# A minibinder for a DUF771 domain-containing protein

The surface this binder covers on its target, a DUF771 domain-containing protein, is mostly helices and loops, with a mix of aromatic, aliphatic and charged side chains. The 69-residue binder has three helices and meets it mainly through helix 1. All structures and binding effects here are computed, not measured.

Target sequence: MQALKVAAVPMHVKNMDKYVLVDKEAYNKLLDQTTHGRTWIMDDLRIWCGDKSIKWIKENILENPKYSRQIGRMEQQGQIIHKGRGSAWKFKASVMADFLESHWEELPW

Starting binder: SNSELYRAGAPALFVLINMLRNGPYNSEKDKEELESLIKEIKKAMKKGDEKGLEEAIERGIELIIKIPQ

This is the structural model for those sequences.
Amino acid sequence: MQALKVAAVPMHVKNMDKYVLVDKEAYNKLLDQTTHGRTWIMDDLRIWCGDKSIKWIKENILENPKYSRQIGRMEQQGQIIHKGRGSAWKFKASVMADFLESHWEELPW
Amino acid sequence: SNSELYRAGAPALFVLINMLRNGPYNSEKDKEELESLIKEIKKAMKKGDEKGLEEAIERGIELIIKIPQ
Repeated sequence: MQALKVAAVPMHVKNMDKYVLVDKEAYNKLLDQTTHGRTWIMDDLRIWCGDKSIKWIKENILENPKYSRQIGRMEQQGQIIHKGRGSAWKFKASVMADFLESHWEELPW
Repeated sequence: SNSELYRAGAPALFVLINMLRNGPYNSEKDKEELESLIKEIKKAMKKGDEKGLEEAIERGIELIIKIPQ
């Protein structure tokens, strides 16, 4: 990943007008480059979620009965790979980012 | 709520952490500043400190511009 000439982050805390945006397209392109075609390990997913613990990720997403059908489909399609207890987790980054965006307001941040 | 703070802060945190991991840095001072900002953003998100988060993100963006890549 390359550091771009970016002065702004899309802001969502109170409303989008509260933050200084200097080059939103460059920032979004950088974020896109970190997800498109990339494979994440658990640590990448944790950091994407704001450095949540592995336990938080497992309890609220990966092993949450609410999402078991979606997670199961992702596993069947090779988008989530975990070969058994103690094995490393692998995720297709774009798929996990899309999942998180779709369910963001449902999660217990 | 913390949901919106994490929505704003997590992308910045992701960029800064990846900058810290991948380098290069011009100086040890820039590396230390990256580490400090990462800690500040995480703290603000956990505590629901909206103003602290806004200020830290702004400083993070300035550092992203300063560090060449």

Each trial alters the baseline, the best design so far, which stays in place unless a variant improves on it.

## L5E + R21S

Both positions are in helix 1. L5 has no lasting contact with the target, while R21 forms a salt bridge with target D43. For this variant, the predicted affinity declines. The binder sits differently, with E5 against target V22 and S21 out of contact. The lost bridge is a plausible cause, though the changes are not separated here.

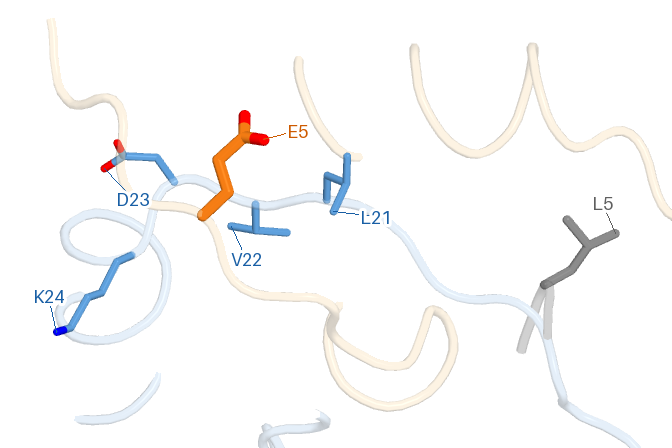
L5E near target L21, V22 and D23, with the old binder laid onto the new pose (old side chain gray, new orange, target blue). Dashes in these pictures mark polar contacts in a single prediction; the text counts only contacts that most of the models share.

## E4S + F14P

In helix 1, E4 holds no regular contact, whereas F14 nestles among target T34, W40, I47 and W48. Scoring E4S + F14P suggests far poorer binding. No reliable bound arrangement emerges. F14P is the likelier culprit, since proline removes a large hydrophobic ring and tends to break a helix.

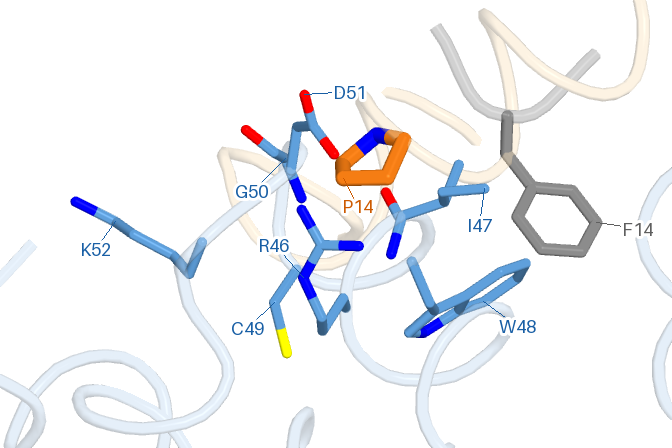
F14P near target I47 and W48, with the variant laid onto the earlier design's pose.

## R21D

This time only R21, the partner of target D43, changes. Here's what R21D does in the model: it lowers affinity. The binder moves and D21 finds no partner. Like serine, aspartate cannot pair with D43, which suggests that the positive charge is useful.

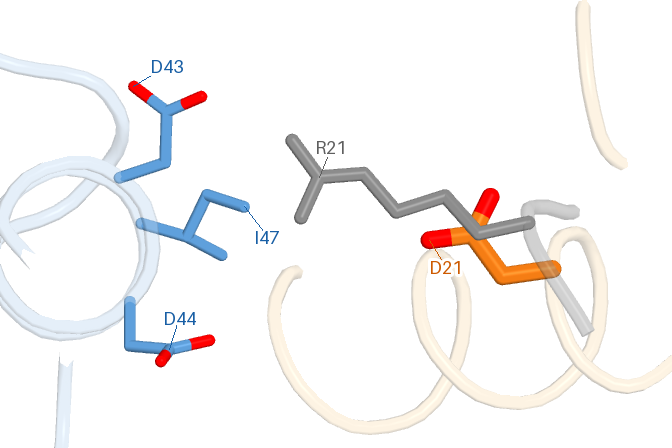
R21D with target D43, D44 and I47.

## E58Q

E58, in helix 3, only grazes target V20. The E58Q variant is predicted to bind about the same. Q58 loses that touch, while a shift lets binder E50 pair with target K18 and binder I61 meet target V22. The charge at this peripheral position seems to matter little.

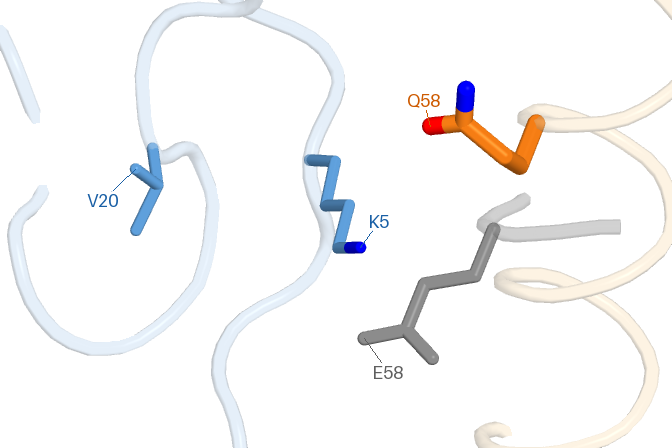
E58Q with target K5 and V20.

## S3D

Near the start of helix 1, S3 hydrogen-bonds to target E105, makes a backbone hydrogen bond with W104 and leans on W109. For S3D, the predicted affinity declines sharply. The complex can no longer be modelled with confidence. A negative charge beside E105 probably turns an attraction into repulsion.

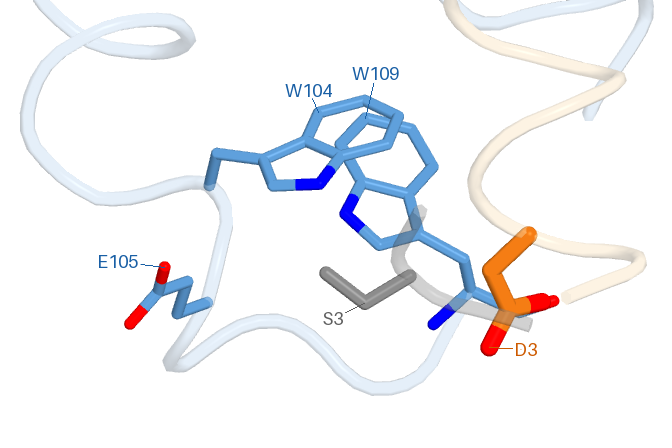
S3D with target W104, E105 and W109.

## V15E

V15, in helix 1, rests against target Y27 and L30. Scoring V15E suggests much poorer binding. The model finds no dependable placement, likely because a carboxylate must give up water to enter this hydrophobic patch and gets no charged partner in return.

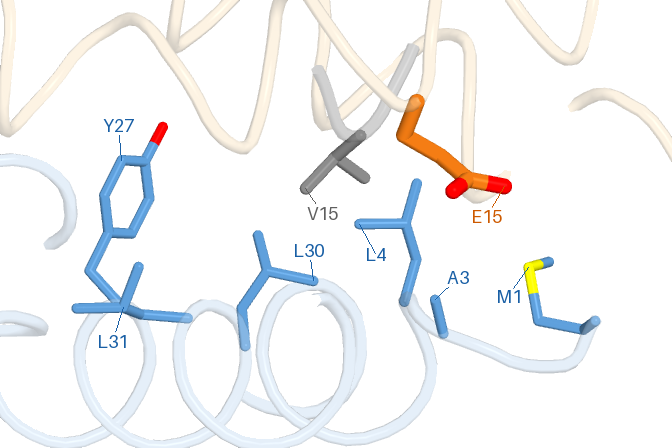
V15E with target Y27, L30 and L31.

## I61L

I61, in helix 3, makes no persistent contact in the baseline. I61L raises the predicted affinity and is carried forward. The binder moves, and L61 brushes target V20. So light a contact explains little, but leucine favors helices more than isoleucine does and may help the binder settle.

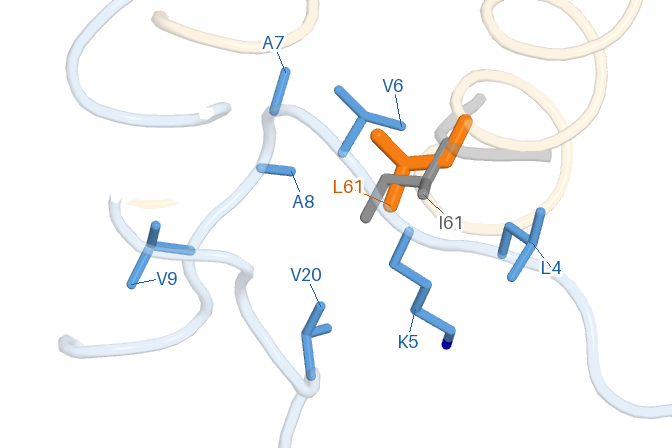
I61L with target L4, K5, V6 and V20.

## N2F + L13R

In helix 1, N2 lies against target W109 and L13 against target G50. This variant is expected to bind better, so both changes join the baseline.

R13 forms a salt bridge with target D51, while F2 has no consistent contact at this stage. Binder A8 gains contact with target L4 and binder P11 with target W48, and binder M45 leaves G50. The new charge pair is an appealing explanation, but neither change is tested alone.

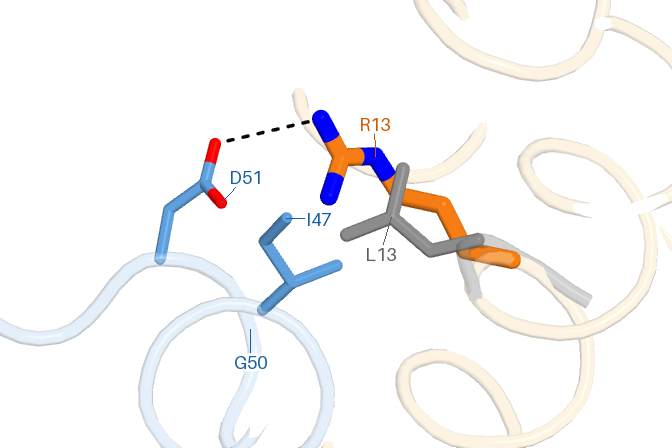
L13R with target I47, G50 and D51.

## V15D

In the current baseline, V15 lightly touches target L31. For V15D, the predicted affinity falls steeply. D15 just reaches target T34, and the displaced binder loses the contact between its A8 and target L4. As with glutamate, an acid seems ill suited to this nonpolar patch.

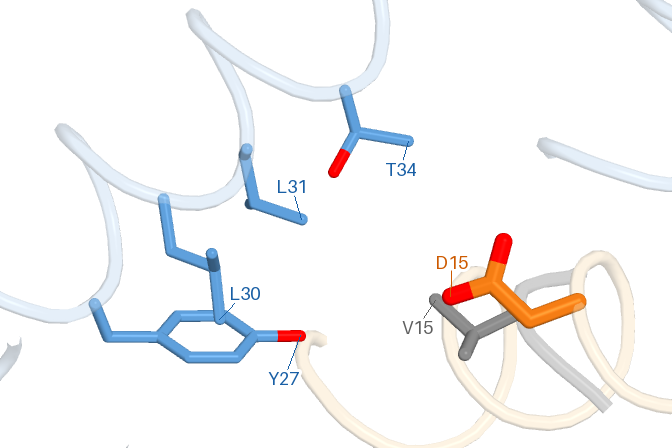
V15D with target Y27, L30, L31 and T34.

## L53Q

L53, in helix 3, has no regular partner on the target. Scoring L53Q suggests far poorer binding. No trustworthy complex results, and target contacts do not explain why. The leucine may support the binder's own hydrophobic core, which polar glutamine would weaken.

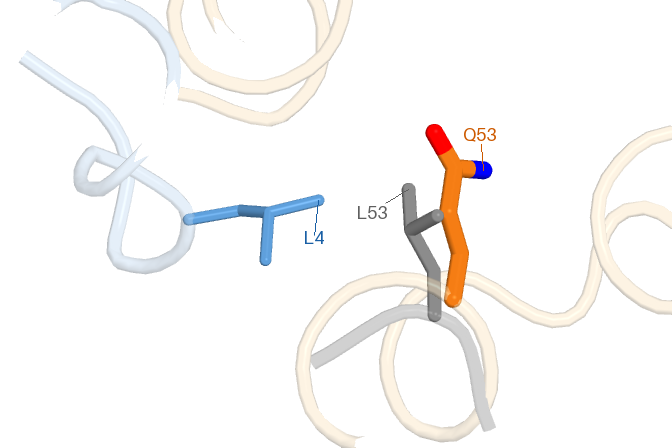
L53Q near target L4, with the variant laid onto the earlier design's pose.

## A8L

A8, in helix 1, sits against target L4. A8L leaves the predicted affinity essentially unchanged and is not kept. After a shift, L8 lies along target Y27 and makes a backbone hydrogen bond with it. There appears to be room for a larger nonpolar group, but trading partners brings no clear gain.

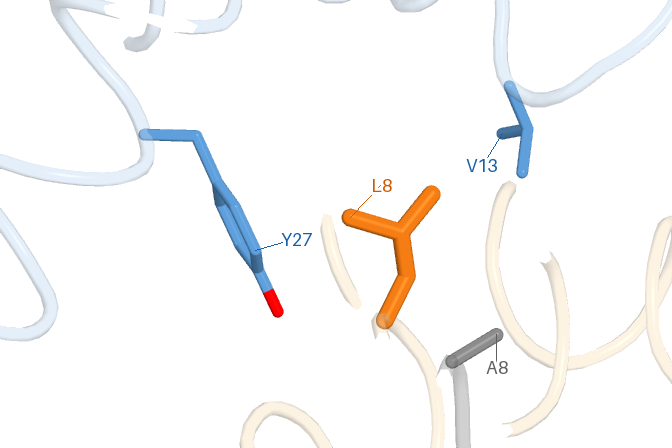
A8L near target V13 and Y27, with the old binder laid onto the new pose.

## P68I

P68, at the end of helix 3, stays clear of the target. The P68I variant is predicted to bind better and becomes the baseline. I68 also stays clear, but the binder adjusts and its A10 meets target C49. The benefit is presumably indirect, perhaps because replacing proline steadies the helix end.

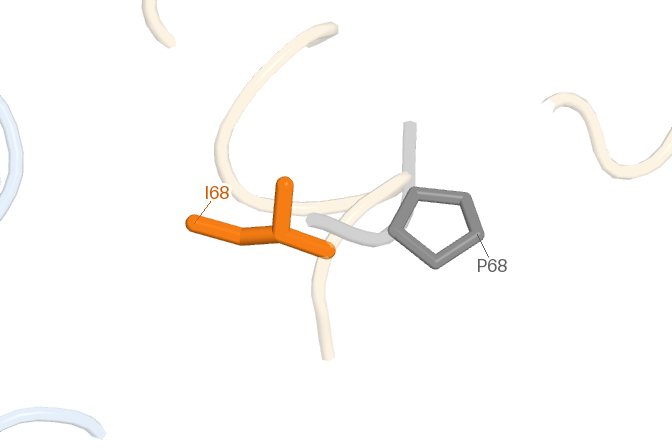
P68I, with no target residue close enough to be drawn.

## E54R

E54, in helix 3, does not normally reach the target. For E54R, the predicted affinity declines.

R54 lies against target Y19 and hydrogen-bonds to its backbone. Binder E4 and L5 also engage Y19, and binder Y6 bonds to the backbone of target C49. Meanwhile, binder F2, which rests on target W109 in this baseline, loses that contact, binder S3 loses its bond to W104, and Y6 leaves K52. The new contacts seem to draw the binder away from more valuable ones.

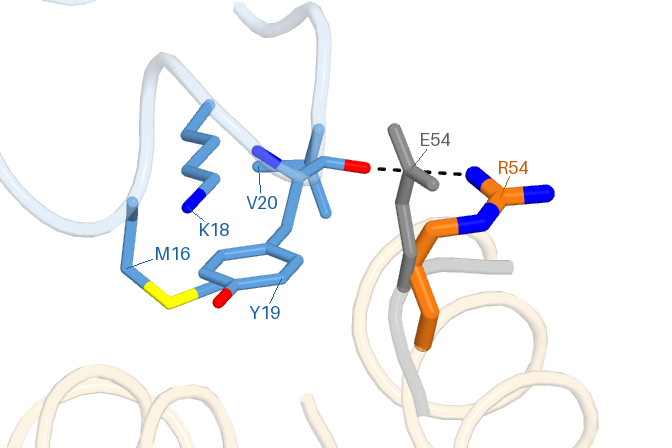
E54R with target M16, K18, Y19 and V20.

## Y6H

Y6, in helix 1, fits against target G50, K52 and W109. Scoring Y6H suggests much poorer binding. H6 keeps G50 and W109 but exchanges K52 for C49, while binder F2 parts from W109 and binder A10 from C49. The smaller, more polar ring probably fills this site less well.

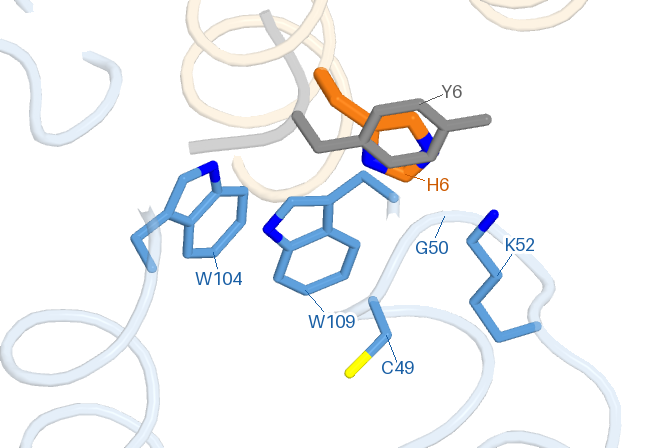
Y6H with target C49, G50, K52, W104 and W109.

## A8D

In this baseline, A8 has no settled contact. A8D greatly lowers the predicted affinity. D8 skims target M16 and Y19. Binder Y6 moves from target G50 toward C49 and W104, binder A10 meets W48, and binder F2 and S3 lose their hold on W109 and W104. Since leucine was tolerated earlier, aspartate's charge or weak helix preference is a likelier problem than size.

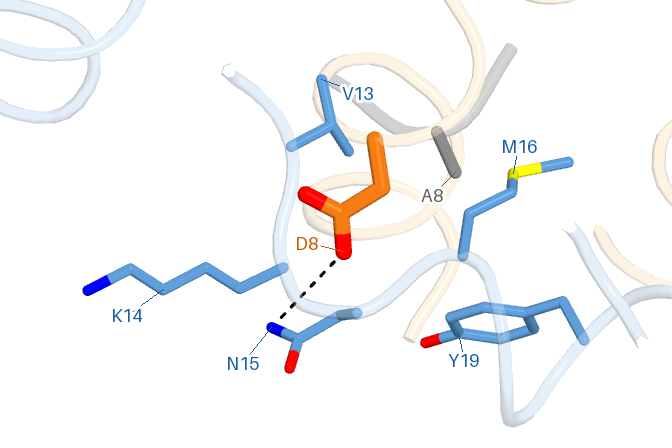
A8D with target V13, M16 and Y19.

## R7D

R7, in helix 1, forms salt bridges with target E101 and E105 and lies across W104. The R7D variant is predicted to bind far worse. Its position on the target becomes uncertain. Aspartate likely repels both glutamates, and it lacks the long side chain that covers the tryptophan.

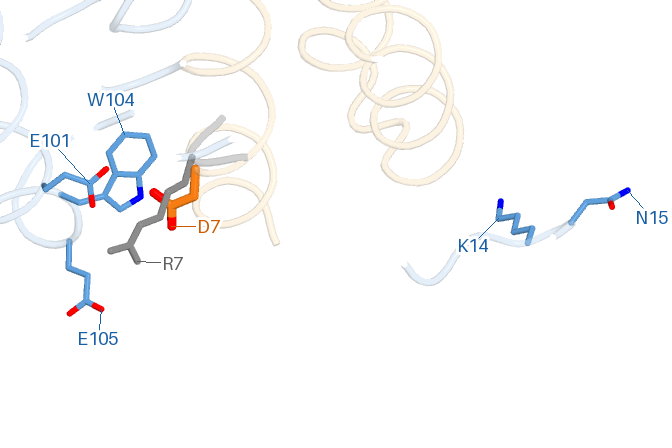
R7D with target E101, W104 and E105.

## S3P + A8D

Binder S3 makes a backbone hydrogen bond with target W104, and binder A8 has no fixed partner. For this variant, the predicted affinity drops sharply. No credible bound structure appears. A8D alone is similarly damaging, so this says little about proline at position 3.

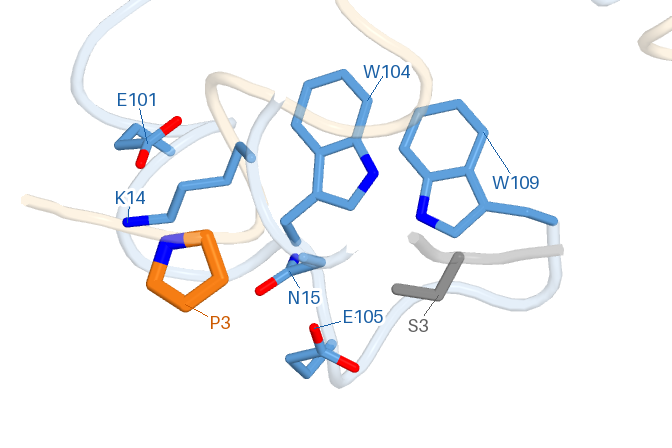
S3P near target W104, E105 and W109, with the variant laid onto the earlier design's pose.

## S3P + P11R

S3 has its backbone bond to target W104, and P11, further along helix 1, rests on target W48. Scoring S3P + P11R suggests roughly unchanged binding, and neither change is kept.

P3 preserves the backbone bond, so serine's hydroxyl seems dispensable here. R11 reaches target L31, W48 and W104, with backbone-mediated hydrogen bonds to Y27 and W48. Binder Y6 bonds to the backbones of target C49 and G50. However, binder F2, A10 and F14 lose target W109, C49 and D44 respectively, and binder E4 comes close to like-charged target E105. Gains and losses may cancel.

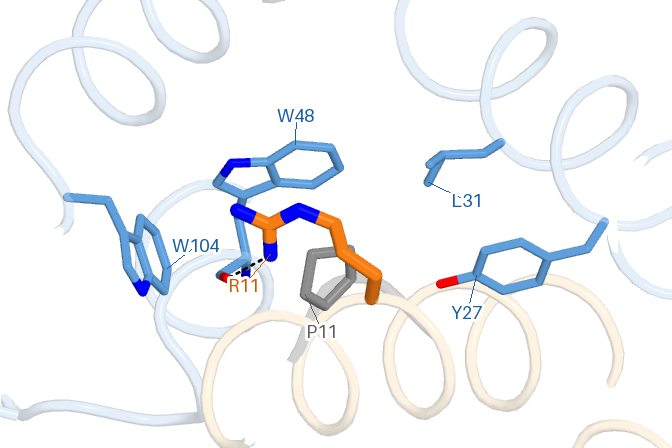
P11R with target Y27, L31, W48 and W104.

## The overall best design

The best design carries N2F + L13R + I61L + P68I. It is predicted to bind far better than the start, with a confidently modelled interface.

Final binder: SFSELYRAGAPARFVLINMLRNGPYNSEKDKEELESLIKEIKKAMKKGDEKGLEEAIERGLELIIKIIQ

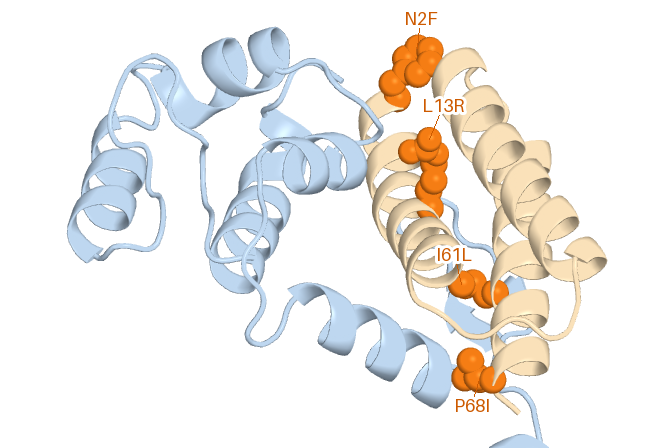
The final complex, with the target pale blue, the binder pale orange and side chains that differ from the start as orange spheres.

## What this target wants

The predictions favor an interface carried by helix 1, with a nonpolar middle. Binder F14 sits among target T34, W40, D44, I47 and W48, and binder V15 covers Y27, L30 and L31. Binder L61 and I65 extend this cover from helix 3 to target Y27 and A26. Near the N-terminus, tyrosine is preferred to histidine at binder position 6, where it shares target W109 with binder F2. Position 3 appears to need an uncharged residue that preserves the backbone bond to W104.

Around this, the models favor positive side chains facing the target's acids: binder R7 with E101 and E105, R13 and K42 with D51, and R21 with D43. Away from the main contacts, they favor leucine at binder position 53 and isoleucine over proline at 68.

They argue against acids at binder positions 3, 7, 8, 15 and 21, arginine at 54 and, less certainly, proline at 14. Extra contacts bring no predicted gain when they loosen the existing hold near target W104 and W109.